The target was a plasmid pRiA4b Orf3-like domain-containing protein from Gammaproteobacteria.

Target sequence: MIHTIHLKLLDGMNANHAWGCSIELPSDFSLEEVHLAIQNALEFDDDHMYEFSISNSIRGKNVSEYTCDSDEIYKTTIENILESSKGKKIYYLFDYGDNWVFQISRSRKKPFTAELDTFYPRVIDESGVKPIQYPDWEE

Starting nanobody, numbered sequentially along the chain: EVQLVESGGGLVQTGDSLRLSCAASGSIYIFSVMAWFRQAPGKQRELVARVFGADSTSYADFAKVRFTISRDTAKQTVYLQMSSLRPEDTAVYYCAVSRGPDDYWGQGTQVTVSS

Predicted starting complex, target first:
């Protein structure tokens, strides 16, 4: 089955513009695989630590945390975290220095059977200005 | 822009092994999601295997035992090692990569397995 999630940029040292997209991905992706899908969507270098959290708000008290050095990042699926976060919000933090923060939310699109000629994970409905992880240097 | 070149296809006999290669050239992401698909005559194209990140792989059910996907990030190359080939594996095999919202596809390489 394929789930659709929404990804929305909330914060970051170089987060100067609104940005978001949707990602179609297998329901059984682990959170590590979701991280990789997000890095692919952002076109970032996957060169820093990350975590997922469940909370009522971005600055709220975390109900759950899934850090990249815990076993839970490999055992928890996207389907699991979407179910366990009902009524709360899921955040993805990448790079504790630059503090890139995104909200992950469930799409209203129902899960569907993978299309045979479609490459998953698949980025769709991109809007705004794509963030640049490392702005260009002049010299 | 990513350019994909497949190689390694050909005519083989039932039970043989074959290694497909796909070289991805371009300026951009060594770490894109990379995959092999195949299309048999009169059928829809179907996923064989994919890899992303350093070594996260997944396989179609028919491929799990007999096929292995791997990548060499230094060479920007993805491989499909196929073993115990059967006539039903006869297909055009396509390399594909994903970069953000964009997919790139190779032209395909023919694999023909005779009985």
């Amino acid at each position: 089955m394929i789930h659709t999630i929404h990804l929305k940029l909330l914060d970051g040292m170089n987060a100067n513009h609104a940005w978001g997209c949707s990602i179609e991905l297998p329901s059984d992706f682990s959170l590590e695989e979701v991280h990789l899908a997000i890095q692919n969507a952002l076109e970032f270098d996957d060169d820093h630590m990350y975590e997922f959290s469940i909370s009522n708000s971005i600055r709220g008290k975390n109900v759950s945390e899934y850090t990249c050095d815990s076993d839970e990042i490999y055992k928890t699926t996207i389907e699991n975290i979407l179910e366990s976060s009902k009524g709360k919000k899921i955040y993805y933090l990448f790079d504790y220095g630059d503090n890139w923060v995104f909200q992950i939310s469930r799409s209203r699109k129902k899960p569907f059977t993978a299309e045979l000629d479609t490459f998953y994970p698949r980025v769709i409905d991109e809007s705004g200005v794509k963030p640049i992880q490392y702005p260009d240097w002049e010299e | 822009e990513v350019q994909l070149v497949e190689s390694g296809g050909g005519l083989v006999q039932t039970g043989d092994s074959l290694r497909l290669s796909c070289a991805a050239s371009g300026s951009i992401y060594i770490f894109s999601v990379m995959a092999w698909f195949r299309q048999a005559p009169g059928k829809q194209r179907e996923l064989v295997a994919r890899v992303f990140g350093a070594d996260s792989t997944s396989y179609a059910d028919f491929a799990k035992v007999r096929f292995t996907i791997s990548r060499d990030t230094a060479k920007q190359t993805v491989y499909l090692q196929m073993s115990s080939l059967r006539p039903e594996d006869t297909a055009v095999y396509y390399c594909a990569v994903s970069r953000g919202p964009d997919d790139y596809w190779g032209q395909g390489t023919q694999v023909t397995v005779s009985s």

All structures and effects on binding below were computed by a structure prediction model and are plausible estimates rather than measurements.

## Variant 1: positions 99 and 101

With lysine in place of Arg99 and arginine in place of Pro101, both in the binder's CDR3, predicted binding was stronger. Arg101 retained proline's contact with target Val123 and added a salt bridge to Glu126, while residue 99 remained marginal to the interface. The charge pair was a plausible source of the gain, although neither substitution was tested alone. Both were carried forward in the new incumbent.

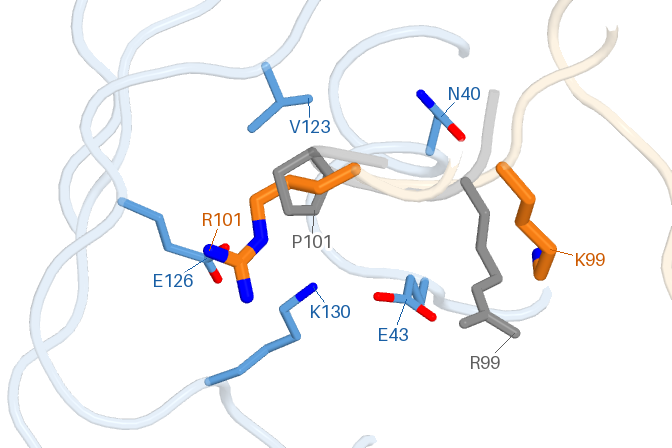
Lys99 and Arg101 near target Asn40, Val123 and Glu126, with old side chains gray, new ones orange and target residues blue. Only one of the repeated predictions is pictured each time, with dashes for its possible hydrogen bonds; the description keeps to bonds found in a majority of the models.

## Variant 2: positions 56 and 98

Threonine in place of Ser56 (CDR2) and asparagine in place of Ser98 (CDR3) left predicted affinity about the same. Residue 56 shifted its hydrogen bond from target Glu33 to Glu32, and Asn98 bonded to Asn40 while staying against Phe119. Contacts lost by binder Val33 and Phe37 may have offset the additions. Neither substitution was kept.

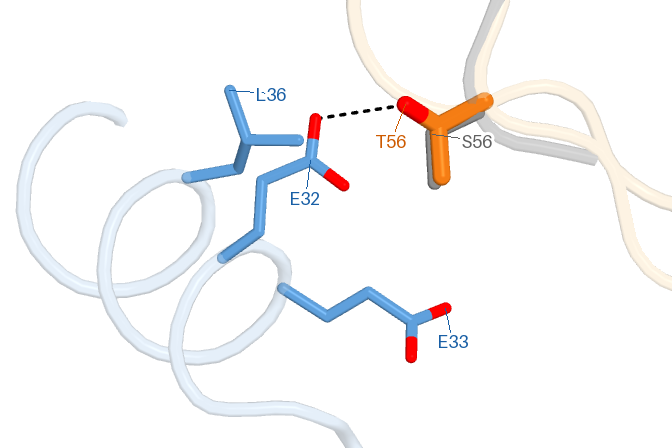
Threonine in place of Ser56 beside target Glu32, Glu33 and Leu36, with the old binder laid onto the new pose.

## Variant 3: positions 99 and 100

A CDR3 carrying arginine in place of Lys99 and asparagine in place of Gly100 made the binder far less likely to bind, by the model. No reliable pose emerged. Gly100 had hydrogen-bonded through its backbone to target Asn40, and a side chain may have disturbed that arrangement. Since the starting design accommodated Arg99, asparagine was the likelier cause.

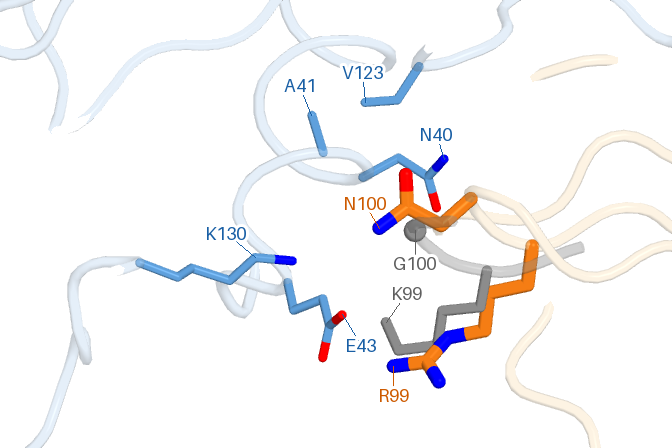
Arg99 and Asn100 with target Asn40, Ala41 and Glu43.

## Variant 4: position 30

Arginine in place of Ile30, in CDR1, underperformed in silico. Isoleucine had no consistent partner, whereas arginine formed a salt bridge and a backbone hydrogen bond with target Asp45. However, binder Leu47 lost its backbone bond to target Leu116, and binder Phe37 left Thr118. A new charge pair was thus no guarantee of improvement.

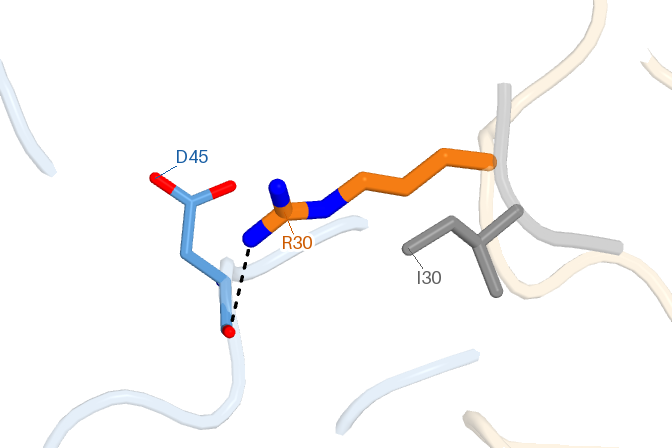
Arginine in place of Ile30 beside target Asp45.

## Variant 5: positions 50 and 52

Predicted affinity fell sharply with leucine in place of Arg50 and lysine in place of Phe52, both in CDR2. The model could not place this variant with confidence. Arg50 had bonded to the backbone of target Tyr120, which a leucine side chain cannot do. Phe52 had covered a largely hydrophobic patch including target Phe29, Leu36, Ala37 and Pro121, an unpromising setting for lysine. Either change could have been responsible.

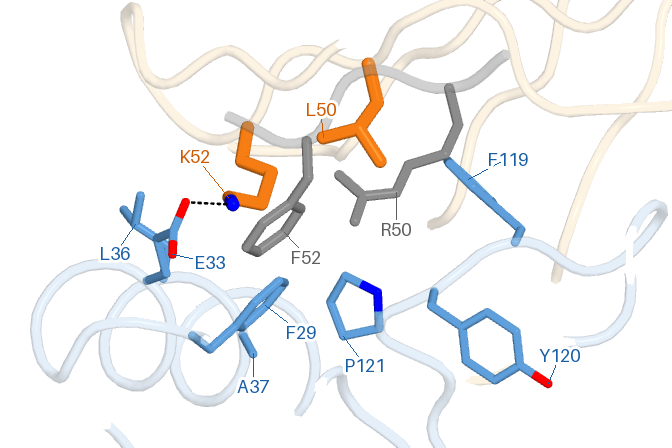
Leu50 and Lys52 with target Phe29, Leu36, Tyr120 and Pro121.

## Variant 6: position 100

Glutamine in place of Gly100 scored below the incumbent. The CDR3 backbone bond to target Asn40 disappeared, and glutamine only grazed Glu43, Glu126 and Lys130. Binder Tyr29 gained hydrogen bonds, but Leu47 and Ser56 lost theirs. Together with the asparagine variant, this suggested that the loop was best served by glycine's small size and flexibility.

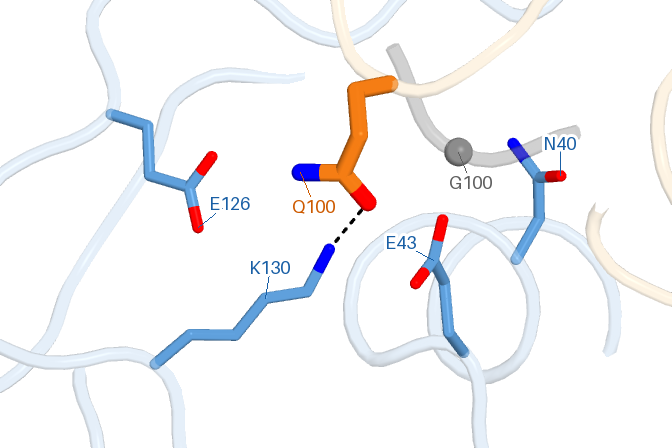
Glutamine in place of Gly100 among target Asn40, Glu43, Glu126 and Lys130.

## Variant 7: positions 96 and 103

Glutamate in place of both Ala96 and Asp103, at either end of CDR3, made predicted binding much weaker. The complex had no dependable pose. Ala96 had rested against target Phe119, which Asp103 only brushed. A larger, charged residue at 96 probably crowded the ring, though the pairing left this unproven.

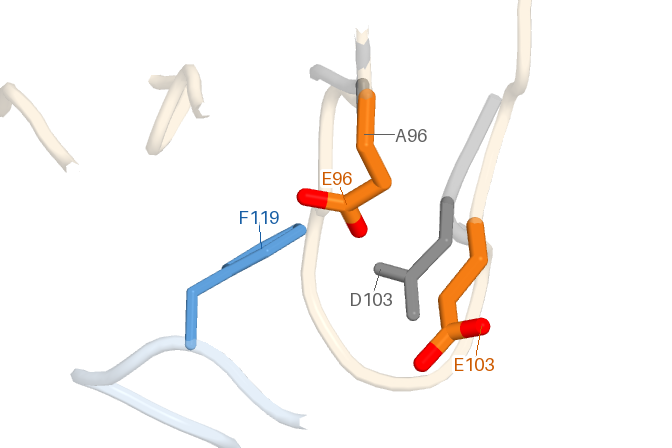
Glu96 and Glu103 near target Phe119, with the variant laid onto the earlier design's pose.

## Variant 8: position 35

With lysine in place of Ala35, in CDR1, the binder scored far below the incumbent. Alanine had also lain against target Phe119, and without it the model found no convincing arrangement. Its methyl group presumably left room for the ring, where lysine would have buried both bulk and charge.

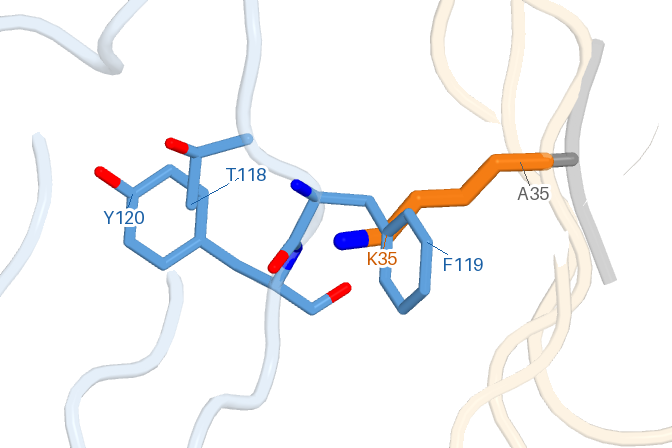
Lysine in place of Ala35 near target Thr118, Phe119 and Tyr120, with the variant laid onto the earlier design's pose.

## Variant 9: position 97

Methionine in place of Val97, in CDR3, lowered predicted affinity. Both residues had only slight contact with target Phe119. Elsewhere, binder Phe37 and Leu47 lost contacts with the target loop at Leu116 to Thr118, while Gln44 gained one. The local contacts did not explain the decline, which may have been indirect.

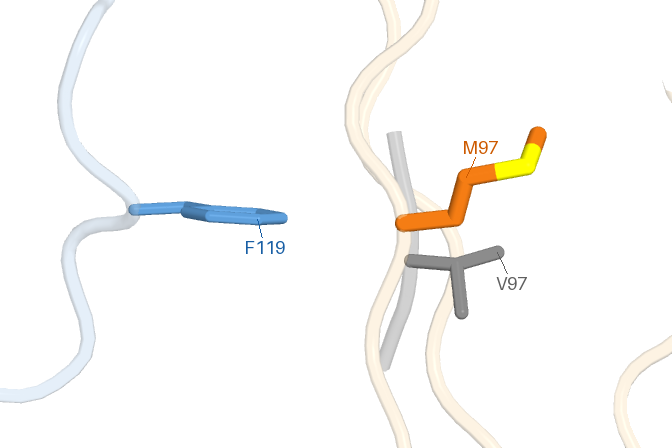
Methionine in place of Val97 near target Phe119.

## Variant 10: positions 32 and 101

The variant with valine in place of Ser32 (CDR1) and aspartate in place of Arg101 (CDR3) underperformed severely in silico. Its pose was unresolved. Aspartate would have turned the salt bridge with target Glu126 into a meeting of like charges, and valine removed a small polar neighbor of target Asn40. Their separate costs could not be determined.

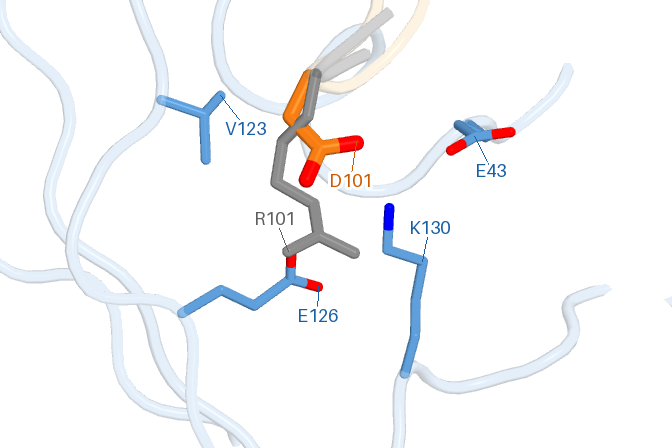
Aspartate in place of Arg101 with target Glu43, Val123, Glu126 and Lys130.

## Variant 11: position 33

Lysine in place of Val33, in CDR1, was far less likely to yield binding, by the model. Valine had nestled against target Phe119 and Pro121, whereas the lysine variant could not be positioned reliably. These nonpolar rings probably offered nothing to compensate for burying a charge.

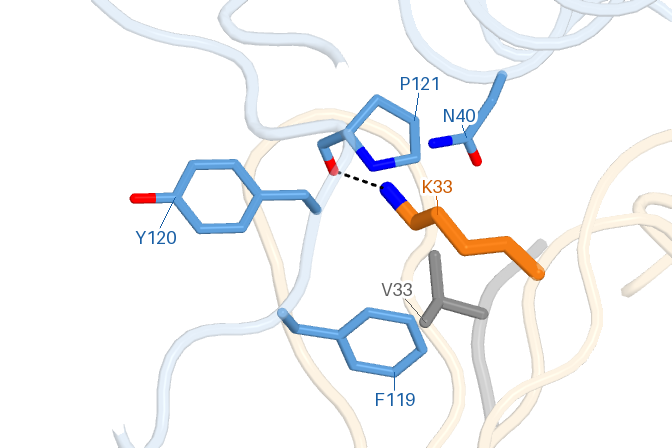
Lysine in place of Val33 with target Asn40, Phe119 and Pro121.

## Variant 12: position 98

Predicted binding was weaker with methionine in place of Ser98. The longer CDR3 side chain stayed on target Phe119 and also reached Arg122, so lost contacts did not account for the result. Since asparagine had been tolerated in a paired substitution, the site may have preferred a compact polar residue.

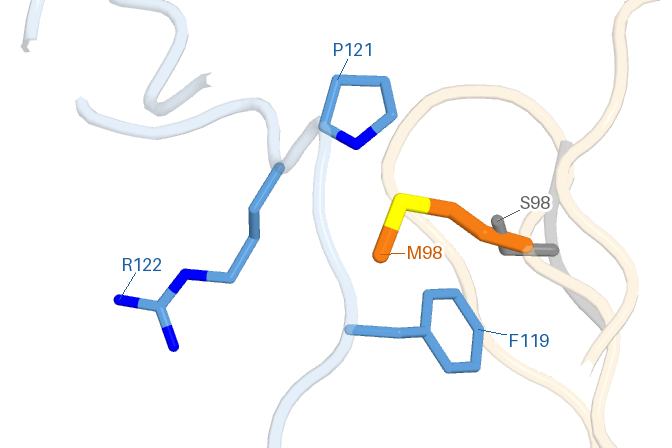
Methionine in place of Ser98 with target Phe119, Pro121 and Arg122.

## Variant 13: position 31

Serine in place of Phe31, in CDR1, outperformed the incumbent by a wide margin in silico. Phenylalanine had made no stable contact, but serine met target Gln39 and hydrogen-bonded to the backbone of Phe44. Binder Ile30 now reached target Asp45, and Val33 reached Asn40, although it left Pro121 and the bond from binder Leu47 was lost. Removing the ring apparently let CDR1 settle closer to the target. This variant became the incumbent.

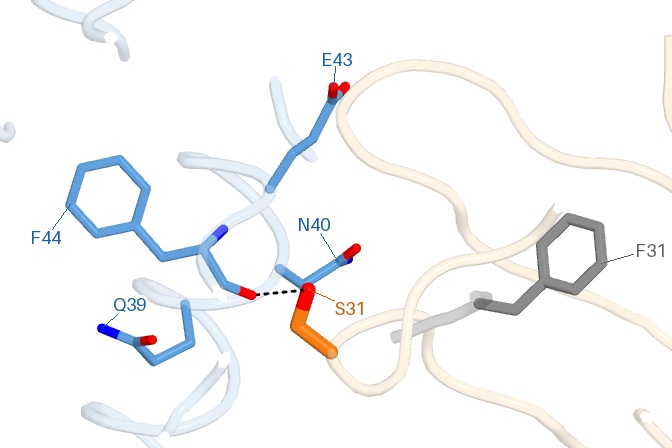
Serine in place of Phe31 beside target Gln39, Asn40 and Phe44, with the old binder laid onto the new pose.

## Variant 14: positions 52 and 98

Isoleucine in place of Phe52, combined with valine in place of Ser98, scored below the new incumbent. Ile52 kept target Leu36 but no longer reached Phe29 or Pro121. Val98 stayed against Phe119 but could not reproduce the hydrogen bond that Ser98 now made to Asn40. Binder Ser31 also lost its bond to Phe44. Either substitution might explain the decline.

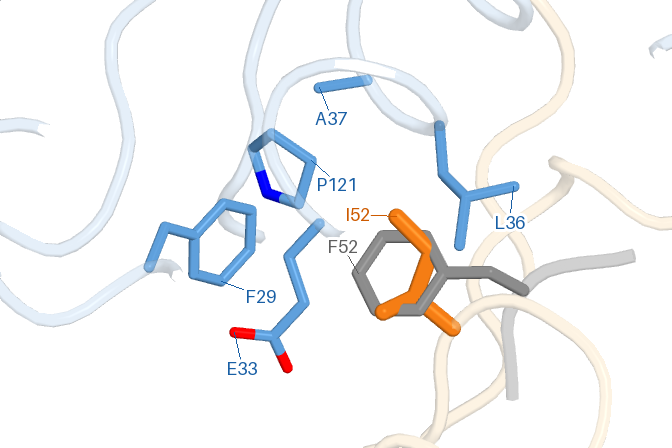
Isoleucine in place of Phe52 with target Phe29, Leu36 and Pro121.

## Variant 15: position 50

With proline in place of Arg50, predicted affinity dropped steeply. Arginine had lain against target Phe29, while proline found no lasting partner. Proline also lacks a backbone amide hydrogen and may have distorted the strand leading into the CDR2 loop.

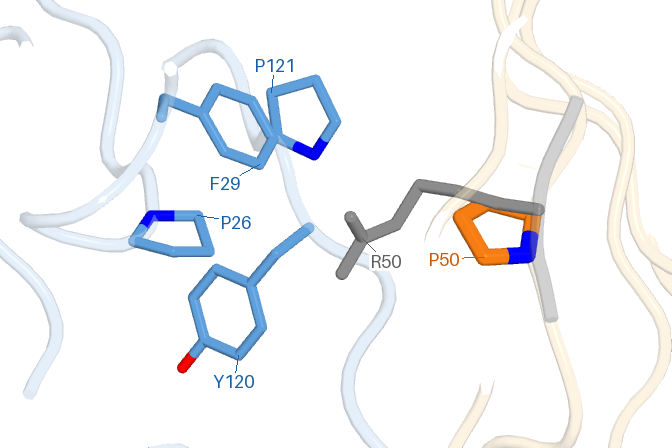
Proline in place of Arg50 with target Pro26, Phe29, Tyr120 and Pro121.

## Variant 16: position 30

Glutamate in place of Ile30 left the design less likely to bind, by the model. The CDR1 contact with target Asp45 vanished, plausibly through repulsion by Asp45 and Asp46. Yet arginine had also fared worse on an earlier incumbent, suggesting that an uncharged residue suited this position better than either charge.

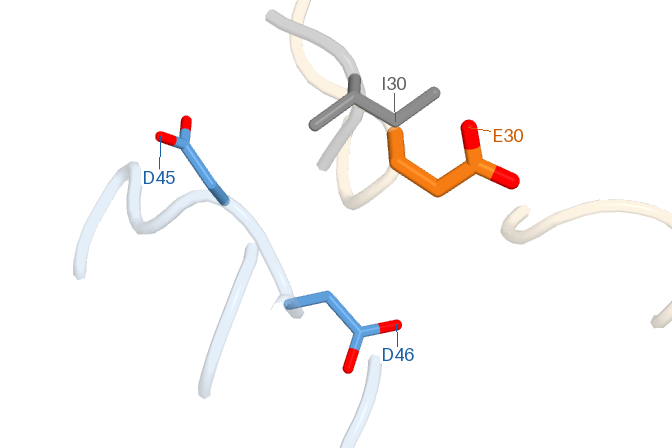
Glutamate in place of Ile30 near target Asp45 and Asp46.

## Variant 17: position 50

Glutamine in place of Arg50 gave weaker predicted binding. It hydrogen-bonded to the backbone of target Tyr120 but gave up Phe29, and binder Ser31 traded its bond to Phe44 for one to Asn40. The penalty was milder than with proline, so a flexible hydrogen-bond donor may have supplied part of what the longer arginine offered.

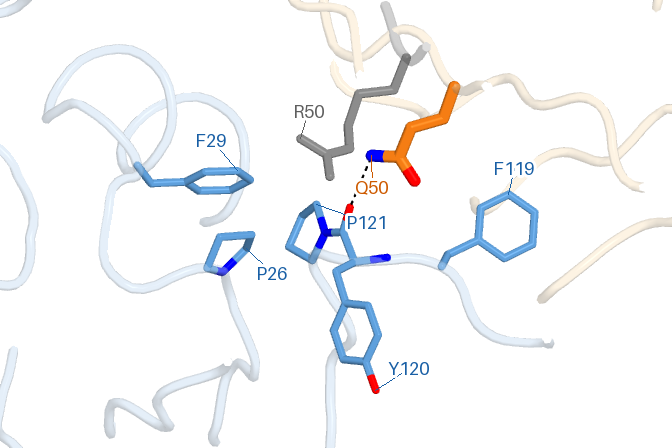
Glutamine in place of Arg50 with target Phe29, Phe119 and Tyr120.

## Variant 18: position 33

Predicted affinity rose with isoleucine in place of Val33. This CDR1 residue retained target Asn40 and Phe119 and extended to Pro121, while binder Phe52 shifted from Pro121 to Glu33. The extra carbon probably filled nonpolar space without the charge that lysine had brought. The substitution was kept.

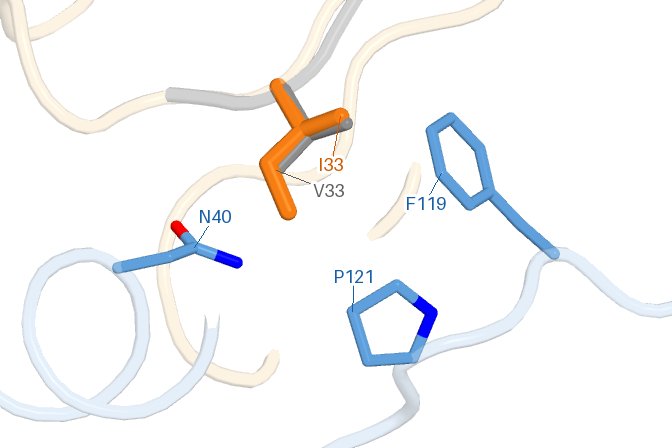
Isoleucine in place of Val33 against target Asn40, Phe119 and Pro121.

## What the predictions favored

The best design combined Ser31, Ile33, Lys99 and Arg101. It scored far above the starting nanobody and had a confidently modelled interface.

Final sequence: EVQLVESGGGLVQTGDSLRLSCAASGSIYISSIMAWFRQAPGKQRELVARVFGADSTSYADFAKVRFTISRDTAKQTVYLQMSSLRPEDTAVYYCAVSKGRDDYWGQGTQVTVSS

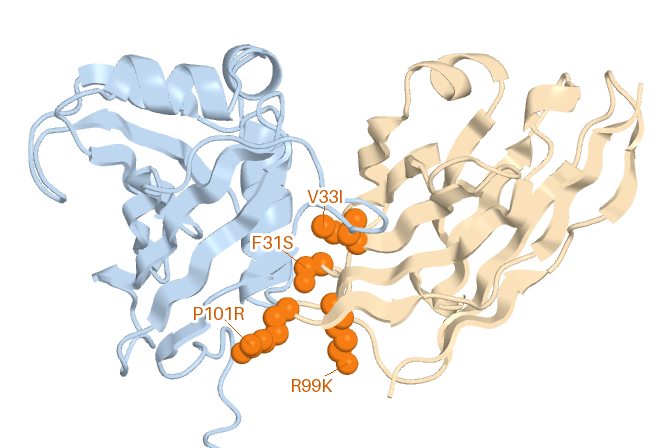
The final complex, with the target pale blue, the binder pale orange and side chains that differ from the start as orange spheres.

The predictions favored a close-fitting, uncharged surround for target Phe119, built from binder Ile33, Phe37 and the small Ala35, Ala96 and Ser98. Beside it, they favored the aromatic Phe52 over target Phe29 and Leu36, and the long Arg50 reaching Phe29 and the Tyr120 backbone.

Small residues suited the target's helix end around Gln39 and Asn40 and the loop that followed. Binder Ser31 bonded to the backbones of Gln39 and Phe44, while Ser98 and the Gly100 backbone engaged Asn40. Acidic target residues found partners in the final model, with Glu126 paired to binder Arg101, Asp117 to Arg45 and Glu32 to Ser56.

The predictions argued against lysine at binder positions 33 and 35, either charge at 30, a bulky ring at 31, methionine at 97 or 98, replacing Arg50, and adding a side chain at 100. On the less direct evidence of paired substitutions, they also disfavored losing the ring at 52 or placing an acidic residue at 96 or 101.